The target is a SET domain-containing protein-lysine N-methyltransferase from a Planctomycetales bacterium.

Target sequence: MKKRKSETYRGVRVAKTHVGRGVFATRTFPQDAIIGEITGELIEDPDYESDYCLWLGDDWHLEPEAPFRFLNHHCEANCDFDCFEEEDDEGNIVEKVYVFATRRISKGEELSLDYGWPADAAIPCQCGADSCRGWIVCESELPLLRAH

Starting nanobody binder, numbered sequentially along the chain: QVQLQESGGGLVQAGGSLTLSCAVSGLTTSVRETGWFRQAPGKEREFVAAITKILGDTYYTDSVKGRFTISRDNAKNTVFLQMNSLKPEDTAVYYCAARVRRGFANPPIESEYDYWGQGTQVTVSS

Predicted structure:
Amino acid sequence: MKKRKSETYRGVRVAKTHVGRGVFATRTFPQDAIIGEITGELIEDPDYESDYCLWLGDDWHLEPEAPFRFLNHHCEANCDFDCFEEEDDEGNIVEKVYVFATRRISKGEELSLDYGWPADAAIPCQCGADSCRGWIVCESELPLLRAH
Amino acid sequence: QVQLQESGGGLVQAGGSLTLSCAVSGLTTSVRETGWFRQAPGKEREFVAAITKILGDTYYTDSVKGRFTISRDNAKNTVFLQMNSLKPEDTAVYYCAARVRRGFANPPIESEYDYWGQGTQVTVSS
Repeated sequence: MKKRKSETYRGVRVAKTHVGRGVFATRTFPQDAIIGEITGELIEDPDYESDYCLWLGDDWHLEPEAPFRFLNHHCEANCDFDCFEEEDDEGNIVEKVYVFATRRISKGEELSLDYGWPADAAIPCQCGADSCRGWIVCESELPLLRAH
Repeated sequence: QVQLQESGGGLVQAGGSLTLSCAVSGLTTSVRETGWFRQAPGKEREFVAAITKILGDTYYTDSVKGRFTISRDNAKNTVFLQMNSLKPEDTAVYYCAARVRRGFANPPIESEYDYWGQGTQVTVSS
């Protein structure tokens, strides 16, 4: 396995923040541009929890590898992710997860995701956005938290 | 909230061609995939074709492969369905639909599409 230097990857770098580590753009990304693949382990477990996991909907989660493992949550995120089908080197159809820009991102800007966790995995959110939901949770399940 | 408006339907002779358009408006940055479904009289609505917004991956039901082509113009938030070599069996109301949720979808599943247009009639005469 070929590893890049731990702090710099194609188009992004990992750096320290006041909340740990974060991912920062090293170039401009136009809206809808693919930033990179979020590699890691796909897990089919509705009860799976980790500090880093990304919920893909249904019972599926991704336990991400660097650099995108260090993407922080923000309720007004500038990135998003989704699953896409590709043919691997052996001709099999596989699902891959890509992170992409939802708006233009300037060089040096921190990249962020709306993690979109289910209500039973939600934690308090401190992203600081004016529209902050108060929780790291998908918007459709937010009413479950406000009820109790 | 996403709104979808189909256009381009009409009456055409068998063997002919039509282009359907789907204008997508509202919260368009939330749209992950746009697809076409159709419903013939007395039948269940069925998947026809879909295209992903970011990578442009396309999916087709078997009965339209080689005859229909789905495409997109992301700058104009518009998705097109070019229908060639039309058959009377293609007669249906064609609906445009958008998926805004994440998920593993292959083949595209109707229940995962969150927003729907009003439909446009395509009639293929023999």

None of these binders has been made or assayed; all structures and outcomes are computed predictions.

## Trial 1: R102M

What happens with R102M, in the binder's CDR3 loop? It is predicted to impair binding severely. R102 forms a salt bridge with target D80, rests against target F81 and hydrogen-bonds to its backbone. With methionine, the calculation finds no reliable placement for the binder, probably because this side chain offers neither a charge nor a hydrogen-bond donor. The starting design remains the current lead.

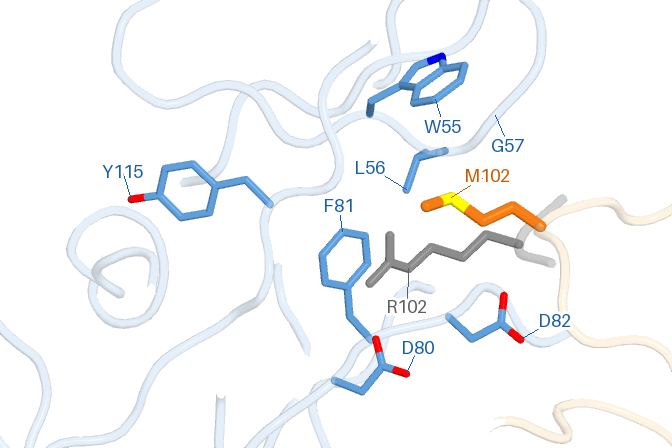
R102M overlaid on the earlier pose, with the old side chain gray, the new one orange and target residues, including D80 and F81, blue. The close-ups each come from a single predicted structure, whose polar contacts are dashed; only those that persist from model to model count as bonds in the text.

## Trial 2: R32Y and K53S

How do R32Y in CDR1 and K53S in CDR2 fare together? The calculation strongly disfavors them. R32 pairs with target D80 and D82 and hydrogen-bonds to the F81 backbone, while K53 only grazes target D32. The variant has no dependable pose. Losing the arginine seems the likelier cause, but this trial cannot separate the mutations.

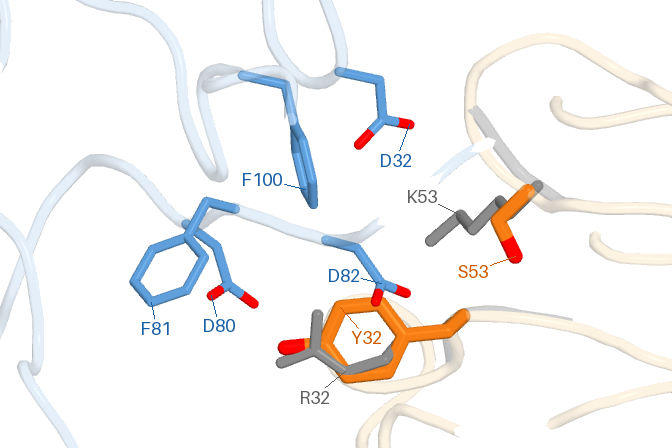
R32Y and K53S overlaid on the earlier pose, near target D32, D80 and D82.

## Trial 3: T52E

What does T52E do in CDR2? The modelled interface improves. Threonine hardly reaches target F84, whereas the longer glutamate lies against it, and binder R102 gains contact with target D82. No salt bridge appears for E52, so reach may matter more than charge. This variant becomes the current lead.

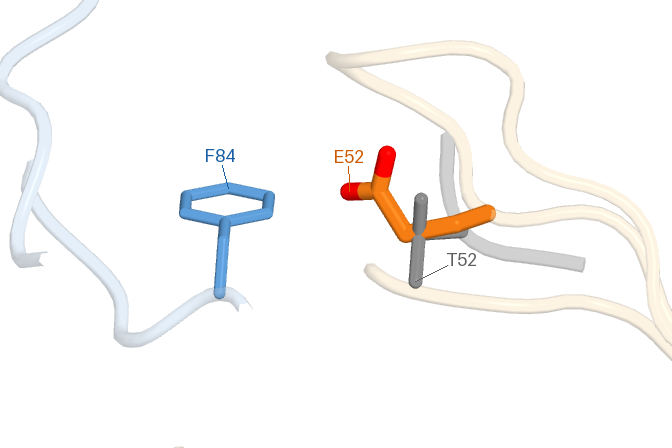
T52E beside target F84.

## Trial 4: G103Q and P108R

What follows from combining G103Q and P108R in CDR3? The pair is predicted to boost binding. Position 103 goes from light contact to a backbone hydrogen bond with target D82. R108 forms a salt bridge with target E85, where proline had no lasting partner.

Binder R102 adds hydrogen bonds to the target backbone at D114 and Y115, and the F104 backbone bonds to that of target L56, although R32 and R102 lose packing against target D82. Either mutation could be responsible, and both are carried forward.

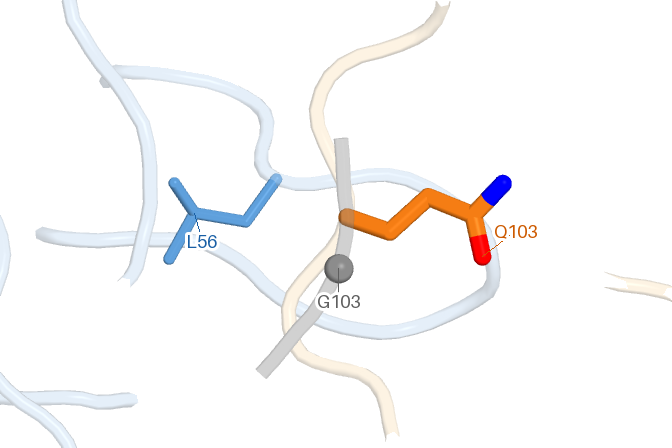
G103Q beside target L56.

## Trial 5: L55G and R102K

What if L55G in CDR2 accompanies R102K in CDR3? This is expected to hurt badly. In the current lead, L55 sits against target I34 and F84, and R102 bonds to target D80, F81, D114 and Y115. Glycine removes a hydrophobic side chain, while lysine keeps the charge but has fewer hydrogen-bond donors. Either loss may explain why no convincing complex emerges.

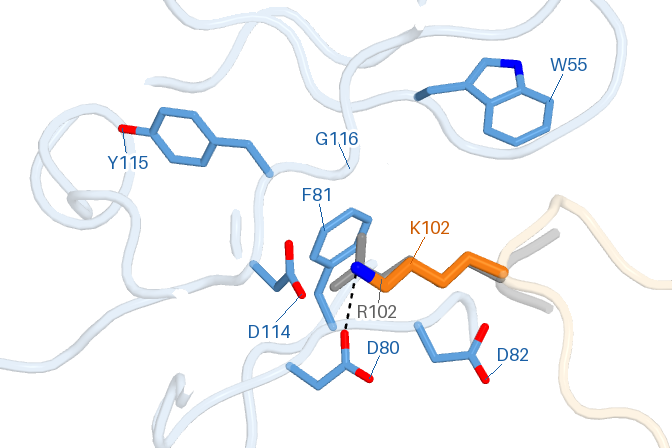
R102K among target D80, F81, D114 and Y115.

## Trial 6: Q103G

How does the reversion Q103G turn out? The modelled interface improves greatly. Glycine keeps the backbone hydrogen bond to target D82, so that bond needs no glutamine. Binder R32 regains packing on target D82, while L55 loses contact with target I34 and F104 loses its bond to target L56.

These exchanges do not explain so large a gain; perhaps glycine lets the loop bend more comfortably. The variant becomes the current lead. It differs from the trial 3 design only by P108R, so that mutation is favorable in its own right.

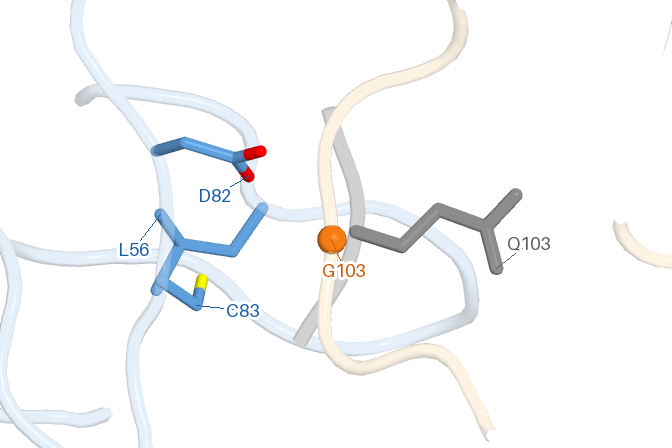
Q103G near target L56, D82 and C83.

## Trial 7: R102Y

What does an aromatic ring do in R102Y? It is predicted to diminish binding sharply. Tyrosine hydrogen-bonds to target D80 and lies against D80 and F81, but the salt bridge and the bonds to the target backbone at F81, D114 and Y115 disappear. A neutral hydroxyl apparently cannot replace arginine's charged, branching tip.

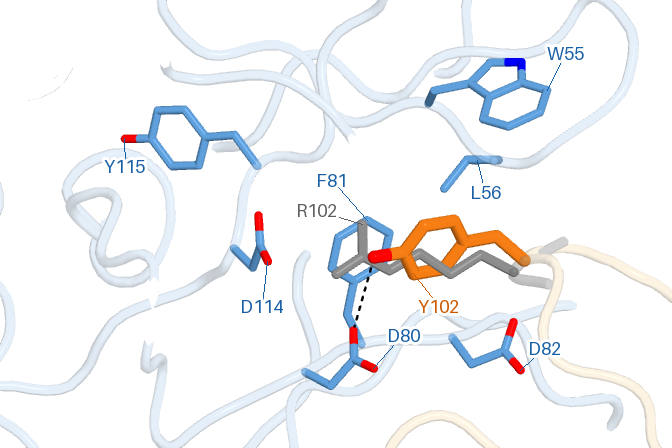
R102Y with target D80, F81, D114 and Y115.

## Trial 8: T29S and F104Y

How do T29S in CDR1 and F104Y in CDR3 affect the design? The modelled interface deteriorates. T29 brushes target Q31 and T102, and serine brushes only T102. F104 rests on target C83 and E95, whereas tyrosine contacts E85 instead, and binder R102 loses its bond to target Y115. The added hydroxyl may displace the ring, though T29S could also contribute.

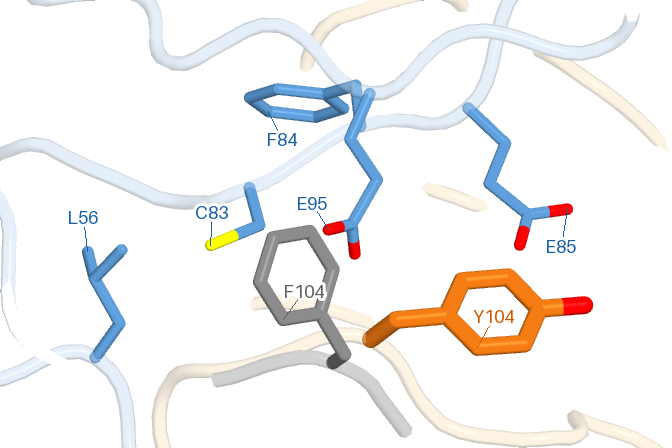
F104Y near target C83, E85 and E95.

## Trial 9: R102W

Where does R102W leave the design? It is heavily disfavored by the calculation. Arginine's network around target D80 and F81 gives way to a binder that cannot be placed reliably. Tryptophan can donate a hydrogen bond, but its rigid, uncharged rings probably suit this acidic site poorly.

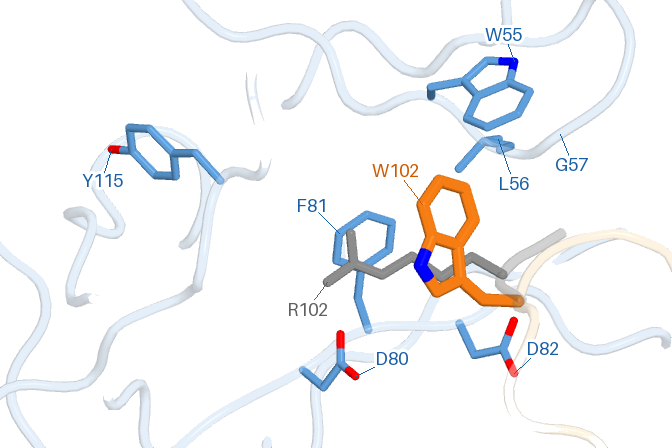
R102W among target W55, D80, F81 and Y115.

## Trial 10: G103S

What is the effect of adding a small side chain with G103S? It is expected to hurt. The backbone bond to target D82 survives, binder L55 gains contact with target I34, and binder Y59 and P107 reach target E85. However, R32 loses packing against target D82, as it does in the design with Q103. A side chain here may disturb how the loops sit, despite the added contacts.

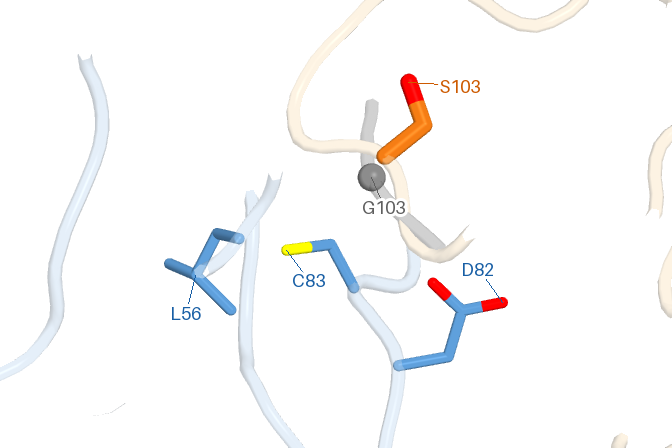
G103S beside target L56, D82 and C83.

## Trial 11: R102K

How does R102K fare alone? It is predicted to impair binding. Lysine retains the salt bridge to target D80 and the bond to F81, and binder F104 adds contact with target E85. The bonds to target D114 and Y115 are lost, suggesting that arginine's shape matters alongside its charge. The setback is milder than in trial 5, which hints at a cost for L55G, although the parent designs differ.

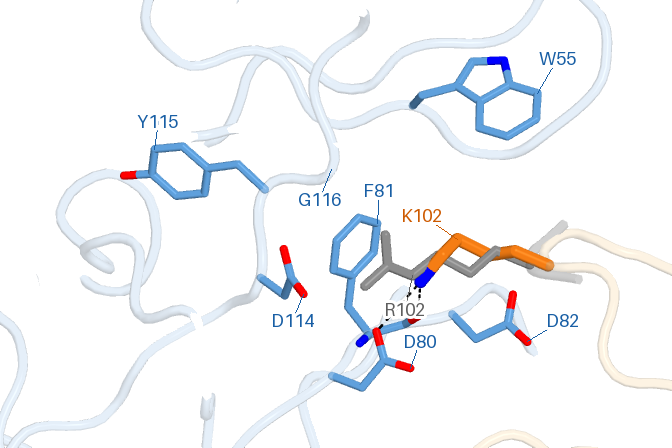
R102K with target D80, F81, D114 and Y115.

## Trial 12: F104G

What comes of F104G? The calculation disfavors it. Phenylalanine lies against target C83 and E95, while glycine keeps no consistent contact. The missing nonpolar packing is the simplest explanation.

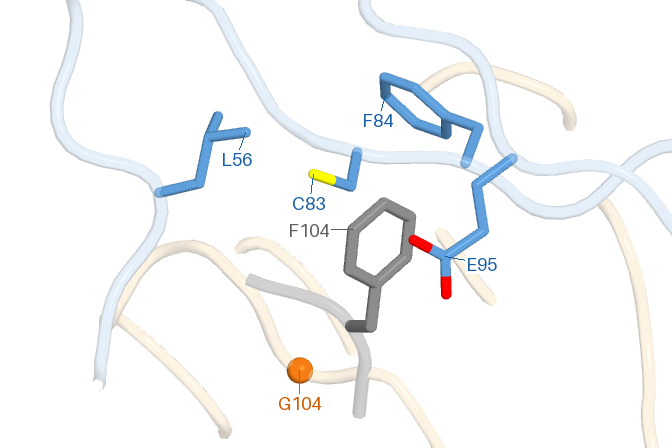
F104G near target C83 and E95.

## Trial 13: R99K and R102N

What happens when R99K and R102N are combined in CDR3? Binding is predicted to diminish greatly. The current lead pairs R99 with target D82 and R102 with target D80, but the variant yields no trustworthy pose. Short, neutral asparagine is a plausible cause given the other results at 102, though the share of R99K is unknown.

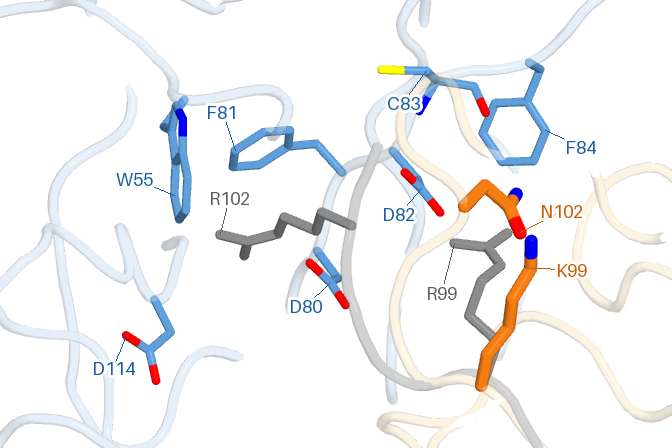
R99K and R102N overlaid on the earlier pose, near target D80, F81 and D82.

## Trial 14: R101V

How does the design respond to R101V in CDR3? The modelled interface deteriorates sharply. R101 only skims target D82 and valine has no stable contact, so direct interactions explain little. Elsewhere, binder L55 gains contact with target I34, but R32 and R102 lose their bonds to target F81 and Y115, respectively. R101 may support the loop's shape or complement the target's negative charge.

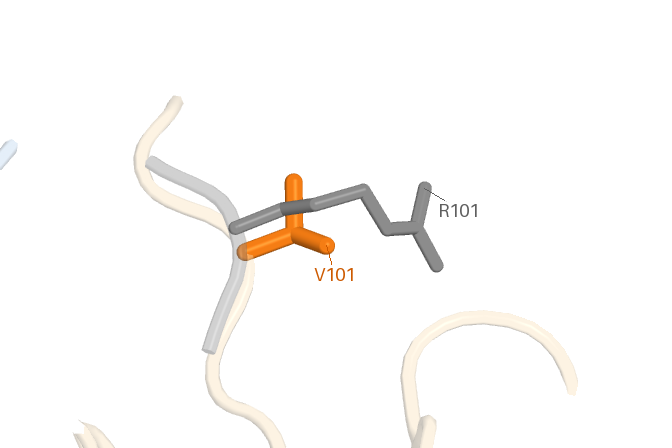
R101V, with no target residue near enough to be drawn.

## Trial 15: F104N

What does a polar side chain bring in F104N? It is expected to hurt. Asparagine contacts and hydrogen-bonds to target E85 and E95, but gives up phenylalanine's contact with target C83. Polar groups must shed water to pair up, so the new bonds may not repay the lost packing.

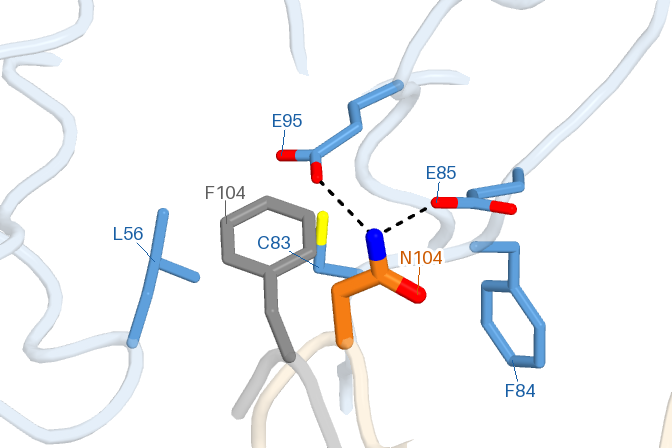
F104N beside target C83, E85 and E95.

## Trial 16: I54N

How does I54N play out in CDR2? It is predicted to impair binding substantially. Isoleucine nestles among target D32, I34, F84 and F100, while asparagine keeps only F100. The binder shifts, with F104 meeting target F84 and R102 losing its bond to target Y115. This largely hydrophobic patch probably accommodates an amide poorly.

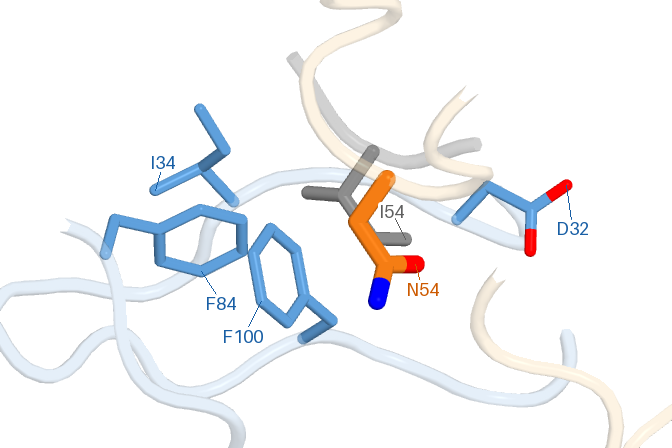
I54N among target D32, I34, F84 and F100.

## Trial 17: F104I

What is the result of F104I? Predicted binding is about unchanged, and the current lead stays. Isoleucine keeps contact with target C83 and E95 and adds F84 and E85, while binder T29 settles against target T102. In exchange, R99 loses its salt bridge to target D82, and R102 its bonds to target D114 and Y115. The gains and losses appear to cancel. Of the replacements tried at 104, only this one preserves packing on target C83.

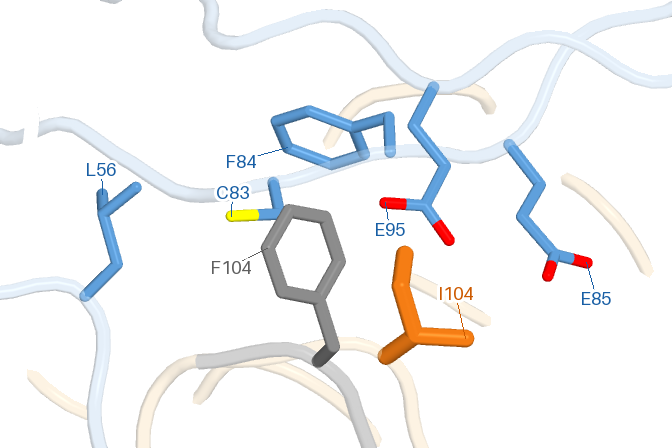
F104I with target C83, F84, E85 and E95.

## Trial 18: R32Q

What does R32Q do in CDR1? The calculation strongly disfavors it. Arginine bridges target D80 and D82 and bonds to the F81 backbone, whereas the glutamine variant has no credible pose. Glutamine can still form hydrogen bonds, so the missing charge and reach are the likely causes.

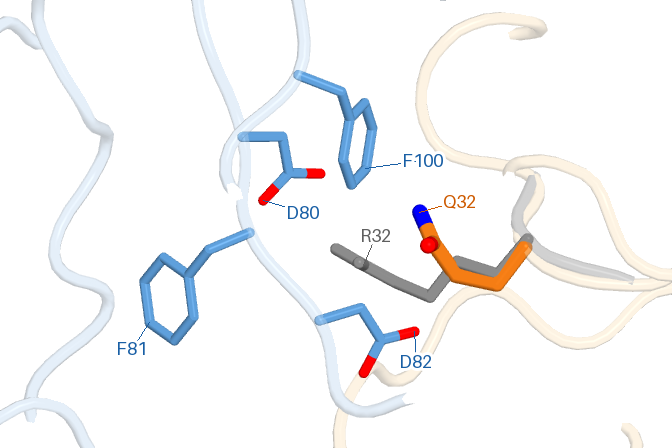
R32Q overlaid on the earlier pose, near target D80, F81 and D82.

## What the predictions favor

The best design overall comes from trial 6 and carries T52E and P108R: QVQLQESGGGLVQAGGSLTLSCAVSGLTTSVRETGWFRQAPGKEREFVAAIEKILGDTYYTDSVKGRFTISRDNAKNTVFLQMNSLKPEDTAVYYCAARVRRGFANPRIESEYDYWGQGTQVTVSS

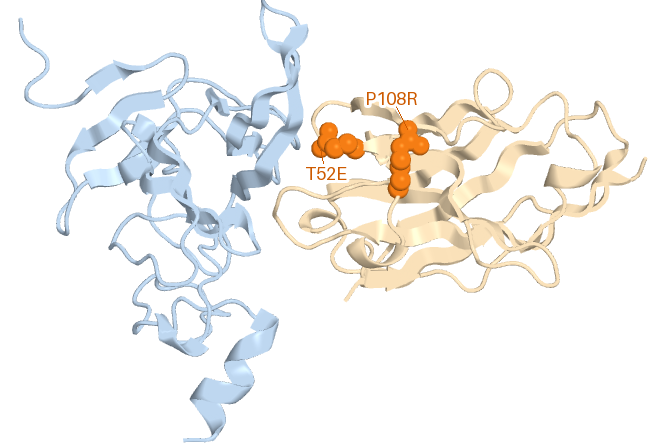
The whole final complex, with the target pale blue, the binder pale orange and the side chains changed from the start as orange spheres.

This design has a confidently modelled interface and is predicted to bind far better than the start. E52 adds packing against target F84. R108 pairs with target E85 when introduced, but that bridge is not among the final design's main contacts, so the reason for its benefit is uncertain.

Above all, the predictions favor arginines at binder positions 32 and 102, where they engage target D80, D82 and the nearby backbone. They also favor keeping R101, despite its slight contact. R99 pairs with target D82 but is never changed alone. Hydrophobic side chains supply much of the remaining interface: I54 in the patch formed by target I34, F84 and F100, L55 beside it, and phenylalanine or isoleucine at 104 against target C83. Glycine is preferred at 103, where the backbone makes the hydrogen bond.

The calculations argue against replacing R32 or R102, even with lysine at 102, adding a side chain at 103, putting a polar residue at 54, or making 104 tiny or polar. New contacts alone are a poor guide, since several disfavored variants gain some while disturbing these core interactions.